The target is cingulin, possibly a single domain of it: MGKLDSNEDKLSNSKRDLEKLEDDYHHKTMAISNKFFELEDKRTEFETMLQETYEATSYNLRQDENINEESFMTMNHIIDAFQSDFDTEYTKEKRRLTALEEETNQKYSKKRQLLEEKIDHLMSERRDYGNPW

The starting minibinder is: STILEKLKEALERVKELKAAGKGGKRSLEAAEILLKAAIKVAEEKGIDIDIDEEIEEDEDEDEDELELKGAKIWLKKVYRLVIALPDFYEEAQ

Co-folded model of the target and the binder:
């Protein structure tokens, strides 16, 4: 019967570990989801700022007596440069978050499976100890 | 801080990043061009507003007042766009 007490301690600890695993997984997935939302918000904010700067620059260029095609080409080059570099960074971060999410899911699945197998084993042993038949 | 001070600070930061070979080279070069133009406009027009200063609408504004108001709005939008560059302010976040 001393083995039954040790088994109950191991079973209790394993169930606590499973609860911790679920909590950790939930926090990680929520954090990743928040990062995706933040990324999309930054994208929307940047596109708005870029459009507003383009409009304000166009307005000020039309006030210039020396307005010409070269001035507008320079403005378009500037806008394209900002857009291009932002799109590169956006794509990098989106890929990073996607990979992080995949890794998180895979690690969770493996850890949960191992804990469930341990709990099943301990419950099977407990049944053998506590059952005279 | 005034918008002129902020624009000059941003220009110096862009120059530092370019010299270090860090970040998006095209956007940093574009930012330098844009900031130099904004600083020139601010100095030529004598614009020395606080960056947080509201730009009020006034029904009786003449053409010169509207041009100055447009320049003030433009300067603030340029600054806001440049500091939003991921490479420029990555450490500030």
């Amino acid at each position: 019967m001393g083995k039954l007490d040790s088994n109950e301690d191991k079973l209790s600890n394993s169930k606590r570990d499973l609860e911790k695993l679920e909590d950790d997984y939930h926090h990680k997935t929520m954090a990743i989801s928040n990062k995706f939302f933040e990324l999309e918000d930054k994208r929307t904010e940047f596109e708005t700022m870029l459009q507003e700067t383009y409009e304000a620059t166009s307005y000020n260029l039309r006030q210039d007596e020396n307005i010409n095609e070269e001035s507008f080409m320079t403005m378009n080059h500037i806008i394209d440069a900002f857009q291009s570099d932002f799109d590169t960074e956006y794509t990098k971060e989106k890929r990073r978050l996607t990979a992080l999410e995949e890794e998180t899911n895979q690690k969770y699945s493996k850890k949960r499976q191992l804990l469930e197998e341990k709990i099943d084993h301990l419950m099977s042993e407990r049944r053998d100890y506590g059952n005279p038949w | 801080s005034t918008i002129l001070e902020k624009l000059k600070e941003a220009l110096e930061r862009v120059k530092e990043l370019k010299a270090a070979g860090k970040g998006g080279k095209r956007s940093l070069e574009a930012a330098e061009i844009l900031l130099k133009a904004a600083i020139k406009v601010a100095e030529e027009k004598g614009i020395d507003i606080d960056i947080d200063e509201e730009i009020e609408e006034d029904e009786d504004e003449d053409e010169d007042e509207l041009e100055l108001k447009g320049a003030k709005i433009w300067l603030k939008k340029v600054y806001r766009l440049v500091i939003a560059l991921p490479d420029f302010y990555e450490e500030a976040q």

Every structure and binding outcome here comes from prediction, not measurement.

## Mutant 1

Problem: How does the binder fare with serine in place of Gly70 and tyrosine in place of Leu85, both in helix 3?

Solution: The pair is predicted to be harmless, and the starting design remains the incumbent, the best so far. Ser70 meets target Tyr59, whereas glycine only grazes target Asn60. Tyr85 keeps leucine's contact with target Phe82 and adds target Asp85, but binder Arg80 leaves target Met49. Gains and losses may cancel.

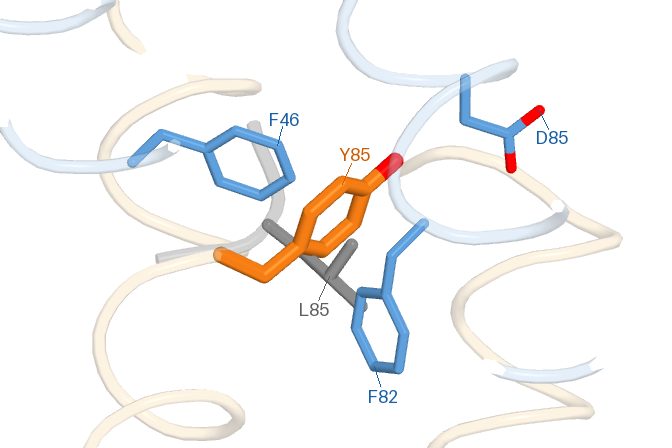
Tyrosine (new side chain, orange) in place of Leu85 (old, gray), with target Phe46, Phe82 and Asp85 in blue. Dashes in these pictures mark polar contacts in a single prediction; only those that persist from model to model count as bonds in the text.

## Mutant 2

Problem: What follows from aspartate in place of Glu29 and glycine in place of Ala30, in helix 2?

Solution: The mutant ranks higher and becomes the incumbent. Neither acid touches the target steadily. Gly30 only brushes target Ile78 and Phe82, where alanine packs, while binder Ile33 now reaches Ile78. Removing the methyl group may let the helix settle differently, though neither edit is tested alone.

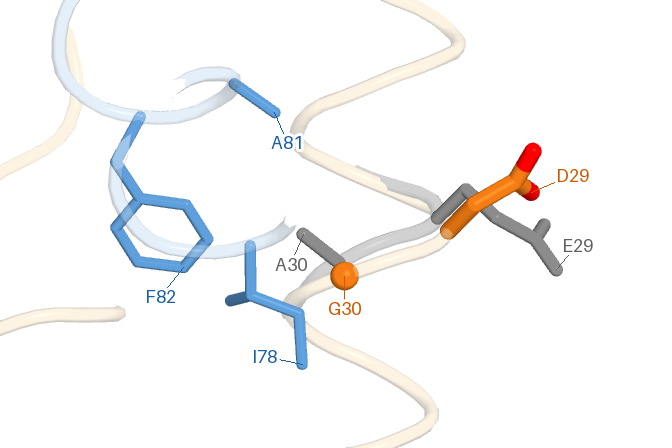
Glycine in place of Ala30 and aspartate in place of Glu29, with target Ile78, Ala81 and Phe82.

## Mutant 3

Problem: What about valine in place of both Ala31 and Ile33 (helix 2), with phenylalanine in place of Trp74 (helix 3)?

Solution: It ranks far lower, with no reliable binding position. In the incumbent, Ala31 rests on target Phe82 and Ile33 on target Ile78. Trp74 covers target Ala56, Thr57 and Asn60 and hydrogen-bonds to Thr57. Phenylalanine lacks tryptophan's ring NH, a plausible cost, but the valines may also disturb packing.

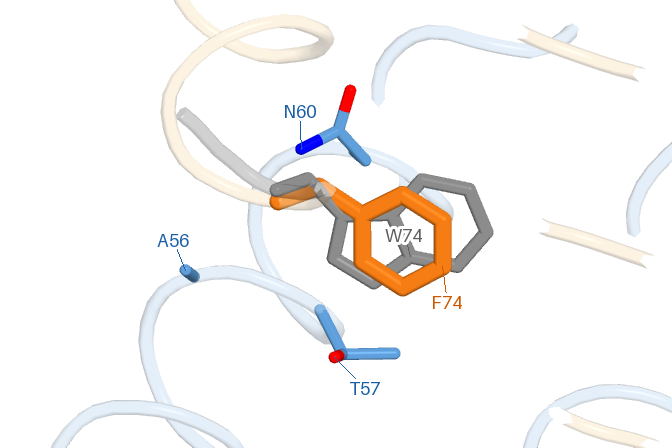
Phenylalanine in place of Trp74, with target Ala56, Thr57 and Asn60.

## Mutant 4

Problem: What does valine do in place of Ser27 and Leu34 (helix 2) and Phe88 (helix 3)?

Solution: The set is predicted to be very harmful, leaving the binder's placement uncertain. Ser27 sits against target Ala81, Phe82 and Asp85, with a hydrogen bond to Asp85 that valine's side chain cannot make. Shortening Leu34 may also loosen its hold on target Ile78. Phe88 has no steady contact to lose.

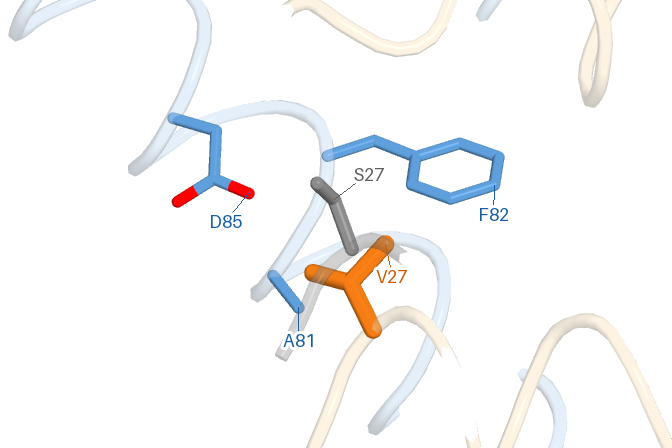
Valine in place of Ser27, with target Ala81, Phe82 and Asp85.

## Mutant 5

Problem: Suppose helix 3 takes isoleucine in place of Ala84 and tyrosine in place of Leu85. What happens?

Solution: The modelled interaction gets weaker. Position 84 extends from target Met49 to Glu45, and position 85 from target Phe46 and Phe82 to Asp85 and Phe86. However, binder Ala31 leaves target Phe82, and binder Pro86 leaves target Phe86 and Glu89. The combined bulk may unseat neighbouring residues.

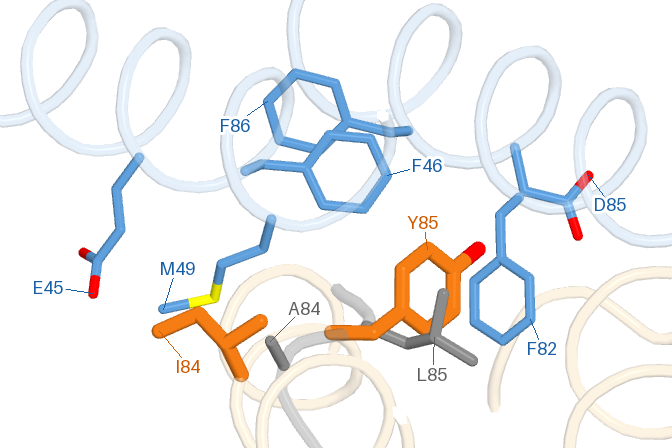
Tyrosine in place of Leu85 and isoleucine in place of Ala84, with target Glu45, Met49, Phe82 and Phe86.

## Mutant 6

Problem: How does serine in place of Ala31 (helix 2) fare with threonine in place of Leu81 (helix 3)?

Solution: The mutant ranks much lower and cannot be placed with confidence. Leu81 normally fills a largely hydrophobic patch formed by target Phe46, Met49, Leu50, Thr53 and Phe82, and Ala31 also touches that Phe82. Both edits bring hydroxyl groups to greasy surfaces, probably a poor match.

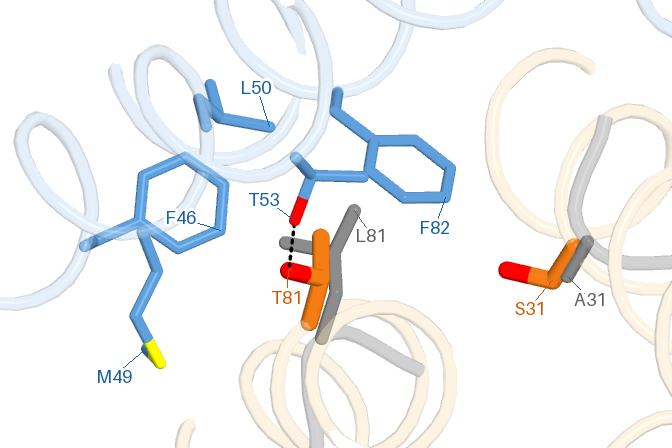
Threonine in place of Leu81 and serine in place of Ala31, with target Phe46, Met49 and Phe82.

## Mutant 7

Problem: What comes of glutamate in place of Gly24 (a loop) and tryptophan in place of Val82 (helix 3)?

Solution: The modelled interaction gets far weaker, and no trustworthy complex emerges. Gly24 grazes target Asp85, which could repel a glutamate. Binder Val82 lies against target Phe82, where tryptophan may not fit. Either edit could be responsible.

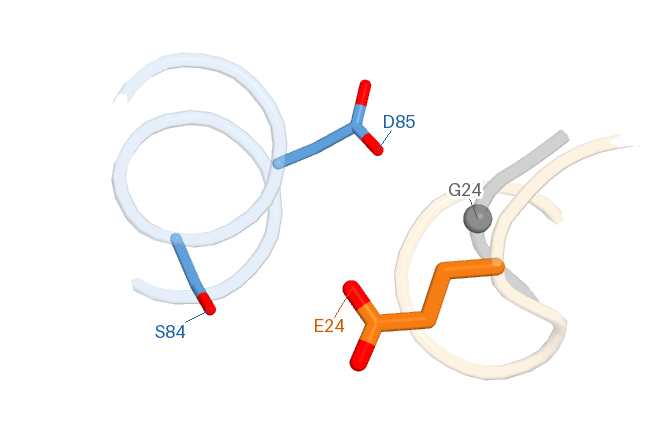
Glutamate in place of Gly24, with target Ser84 and Asp85.

## Mutant 8

Problem: What if helix 3 carries isoleucine in place of Gly70, aspartate in place of Leu81 and leucine in place of Phe88?

Solution: The combination is predicted to be severely harmful, with no dependable bound structure. Gly70 only skims target Asn60 and Phe88 lacks a steady partner, so suspicion falls on Asp81: burying a charge beside target Phe46 and Phe82 should be costly.

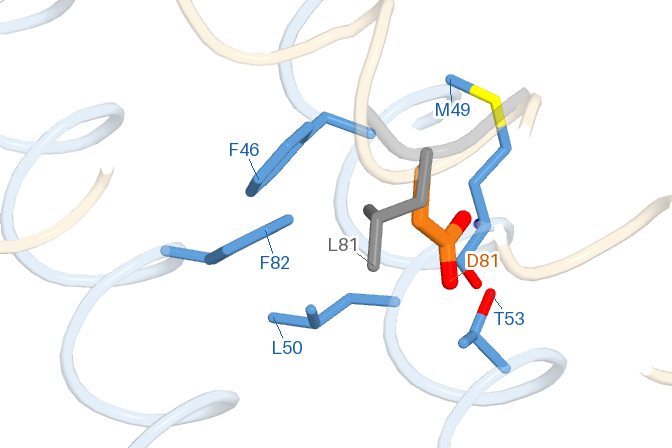
Aspartate in place of Leu81, overlaid on the incumbent's pose, with target Phe46, Met49 and Phe82.

## Mutant 9

Problem: What results from methionine in place of Lys77, phenylalanine in place of Leu85 and histidine in place of Pro86, all in helix 3?

Solution: The mutant ranks lower. Uncharged Met77 keeps a backbone hydrogen bond with target Thr53 but loses lysine's salt bridge to target Glu52. His86 gives up proline's packing against target Phe86 and Glu89. Phe85 adds contacts with target Asp85 and Phe86, apparently too little to compensate.

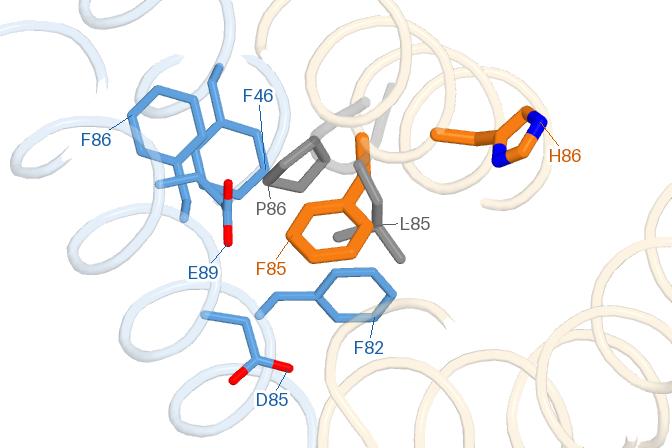
Phenylalanine in place of Leu85 and histidine in place of Pro86, with target Phe82, Asp85, Phe86 and Glu89.

## Mutant 10

Problem: How does phenylalanine in place of Leu34 (helix 2) combine with isoleucine in place of Ala84 (helix 3)?

Solution: It ranks about level, so the incumbent stays. Position 34 spreads from target Ile78 to Thr53 and Phe82, and position 84 from target Met49 to Glu45 and Phe46. Binder Ala31 and Pro86 lose their contacts, so the larger side chains seem to redistribute packing without improving it.

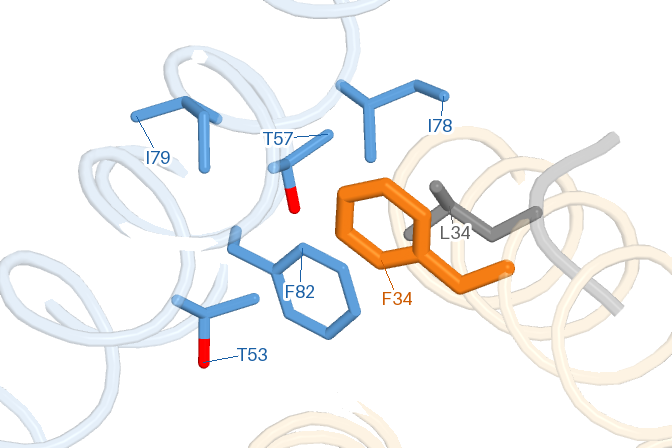
Phenylalanine in place of Leu34, with target Thr53, Ile78 and Phe82.

## Mutant 11

Problem: What is the effect of methionine in place of Val82 and lysine in place of Pro86, in helix 3?

Solution: The pair is predicted to be harmful. Met82 touches target Phe82 as valine does, while Lys86 drops proline's contacts with target Phe86 and Glu89. Mutant 10 loses those without penalty, so the contacts do not fully explain this result.

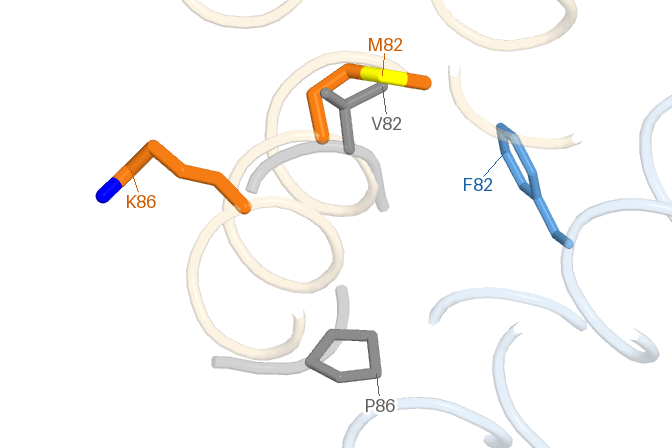
Lysine in place of Pro86 and methionine in place of Val82, with target Phe82 and the old binder overlaid on the new pose.

## Mutant 12

Problem: How does helix 3 respond to histidine in place of Leu81, isoleucine in place of Phe88 and phenylalanine in place of Tyr89?

Solution: The modelled interaction gets much weaker, and the binding position is unresolved. Of the replaced residues, only Leu81 touches the target steadily. A polar, rigid histidine probably suits the patch around target Phe46 and Leu50 poorly.

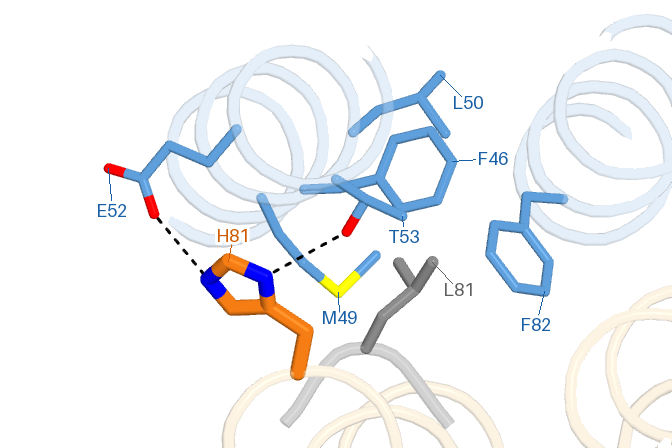
Histidine in place of Leu81, with target Phe46, Met49, Leu50 and Phe82.

## Mutant 13

Problem: What about valine in place of Ala31 (helix 2), with phenylalanine in place of Leu81 and glycine in place of Ala84 (helix 3)?

Solution: This ranks far lower, without a convincing complex. Val31 and Phe81 are hydrophobic but larger than their predecessors, and may crowd target Phe82. Gly84 removes the methyl group that meets target Met49 and may loosen the helix. These effects cannot be separated.

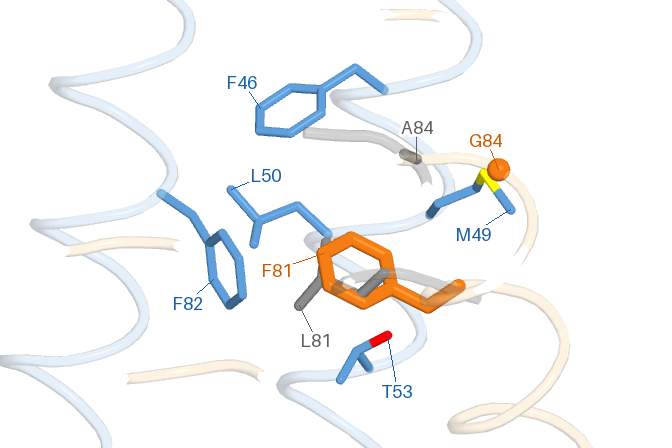
Phenylalanine in place of Leu81 and glycine in place of Ala84, with target Phe46, Met49 and Phe82.

## Mutant 14

Problem: What follows from lysine in place of Glu43 (helix 2) and threonine in place of Ile83 (helix 3)?

Solution: The modelled interaction gets stronger, and both edits are kept. Neither position touches the target steadily, before or after, so the effect looks indirect. Binder Ser27 regains a backbone hydrogen bond to target Asp85, Leu85 reaches target Phe86 and Phe88 reaches target Leu39, while binder Ala31 and Pro86 disengage.

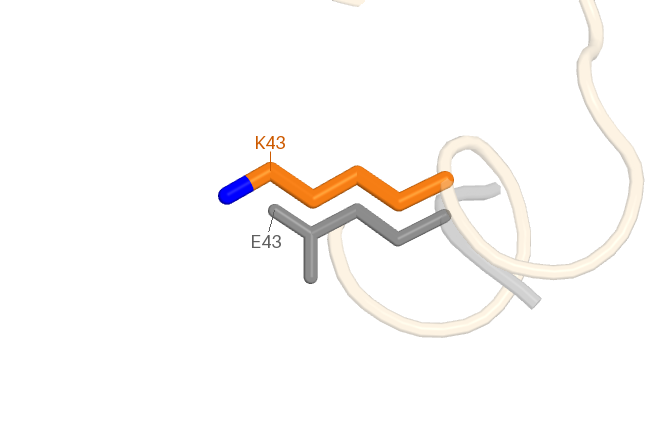
Lysine in place of Glu43, with no target residue near enough to draw.

## Mutant 15

Problem: What happens with glycine in place of Asp62 (a loop), plus glutamine in place of Glu67 and valine in place of Pro86 (helix 3)?

Solution: The set is predicted to be helpful and gives a new incumbent. None of these positions has a steady contact in either design. Elsewhere, binder Arg26 gains a salt bridge to target Asp80 and a backbone hydrogen bond to target Asp85. Binder Ala31 returns to target Phe82, while Leu85 leaves target Phe86. Shedding negative charge may ease the approach to this acidic target.

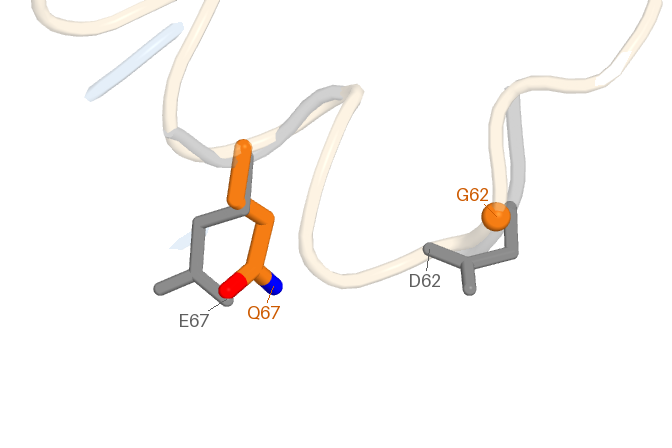
Glutamine in place of Glu67 and glycine in place of Asp62, with no target residue near enough to draw.

## Mutant 16

Problem: How does isoleucine in place of Arg26 (helix 2) fare with serine in place of Trp74 (helix 3)?

Solution: The mutant ranks much lower, and its placement is unreliable. Isoleucine cannot reproduce arginine's salt bridge to target Asp80, and serine is probably too small to cover target Ala56 and Thr57 as tryptophan does. Both losses could matter.

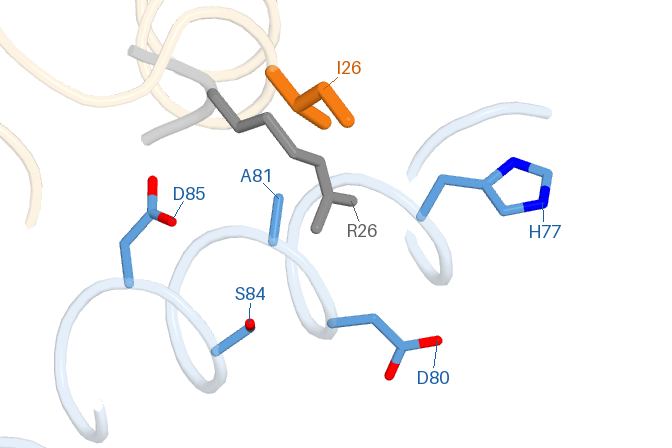
Isoleucine in place of Arg26, with target Asp80, Ala81 and Asp85.

## Mutant 17

Problem: What comes of glycine in place of Ala31 (helix 2) and serine in place of Leu81 (helix 3)?

Solution: The modelled interaction gets far weaker. Ser81 hydrogen-bonds to target Thr53 and the backbone of target Met49, but leucine's broad packing is gone, and Gly31 keeps only a glancing touch on target Phe82. The new polar bonds seem a poor exchange for buried hydrophobic surface.

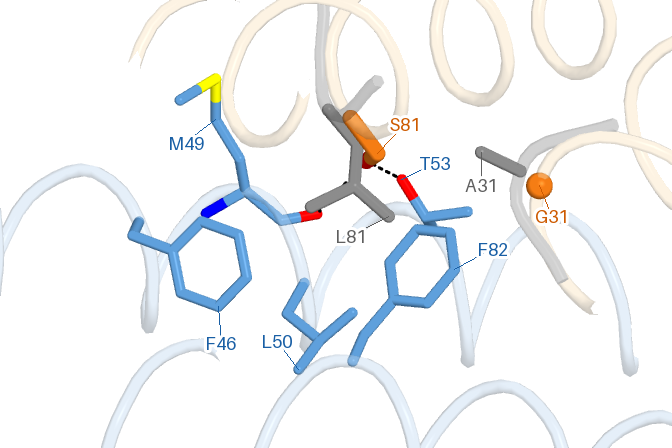
Serine in place of Leu81 and glycine in place of Ala31, with target Met49, Thr53 and Phe82.

## Mutant 18

Problem: What results from isoleucine in place of Lys22 (a loop) and phenylalanine in place of Tyr89 (helix 3)?

Solution: The mutant ranks higher and takes over as incumbent. Position 22 still has no steady contact. Tyr89 by now rests on target Glu89, and Phe89 touches target Asp85 as well, perhaps fitting closer without the hydroxyl. Binder Ser27 gains packing on target Ala81, while Arg26 loses its backbone bond to target Asp85. Neither edit can be credited alone.

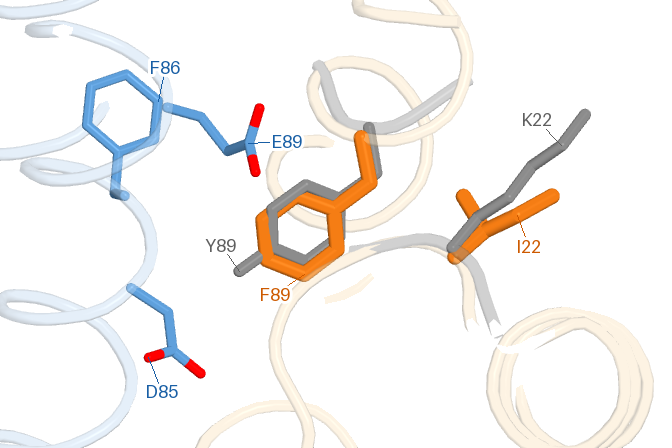
Phenylalanine in place of Tyr89 and isoleucine in place of Lys22, with target Asp85, Phe86 and Glu89.

## Mutant 19

Problem: What if helix 3 has arginine in place of Lys77 and lysine in place of Arg80?

Solution: The swap is predicted to be harmless, and the incumbent stands. Arg77 keeps the salt bridge to target Glu52 and adds packing on target Thr53, while either residue at 80 merely grazes target Met49. Preserving the positive charge at 77 seems sufficient.

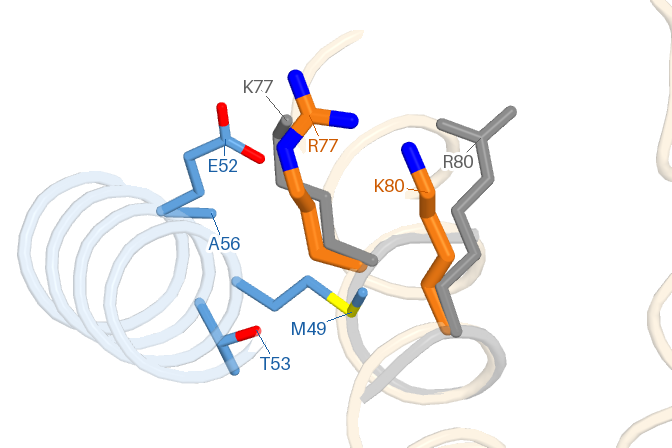
Arginine in place of Lys77 and lysine in place of Arg80, with target Met49, Glu52 and Thr53.

## What the target wants

The best design is mutant 18, which also carries the edits of mutants 2, 14 and 15. It ranks far higher than the start and has a confidently predicted interface: STILEKLKEALERVKELKAAGIGGKRSLDGAEILLKAAIKVAKEKGIDIDIDEEIEEDEDEGEDELQLKGAKIWLKKVYRLVTALVDFFEEAQ

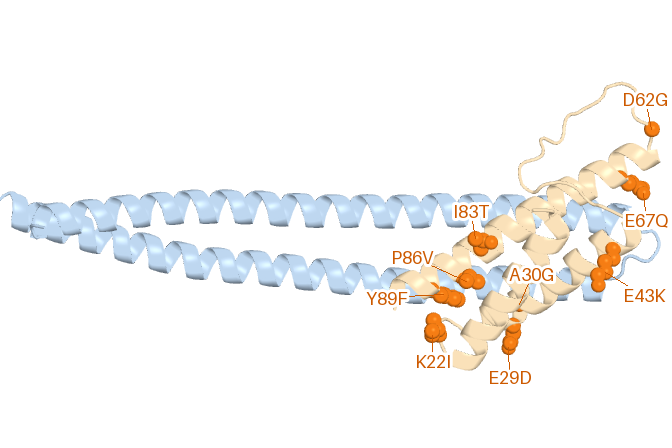
The final complex, with the target pale blue, the binder pale orange and side chains that differ from the start as orange spheres.

The predictions favor a closely fitted hydrophobic centre. Binder Leu81 fills the patch of target Phe46, Met49, Leu50, Thr53 and Phe82, supported by binder Ala31, Val82, Ala84 and Leu85, with Ile33 on target Ile78. Every mutant replacing Leu81 or Ala31 ranks far lower, although each carries other edits too.

Around that centre, they favor aromatic side chains: Trp74 against target Ala56 and Thr57, Phe88 among target Leu39, Lys42, Phe86, Glu89 and Tyr90, and Phe89 beside target Asp85 and Glu89. They also favor matched polar partners: a small hydrogen-bonding Ser27 for target Asp85, Arg26 for target Asp80, and lysine or arginine at 77 for target Glu52. Binder Glu91 adds a salt bridge to target Lys42. Less negative charge away from the interface may help too.

The predictions argue against polar or charged residues at binder position 81, against shrinking Trp74 and against removing those polar partners. Extra bulk at binder positions 31, 82, 84 and 85 brings no predicted gain in the combinations tried, even where it adds contacts.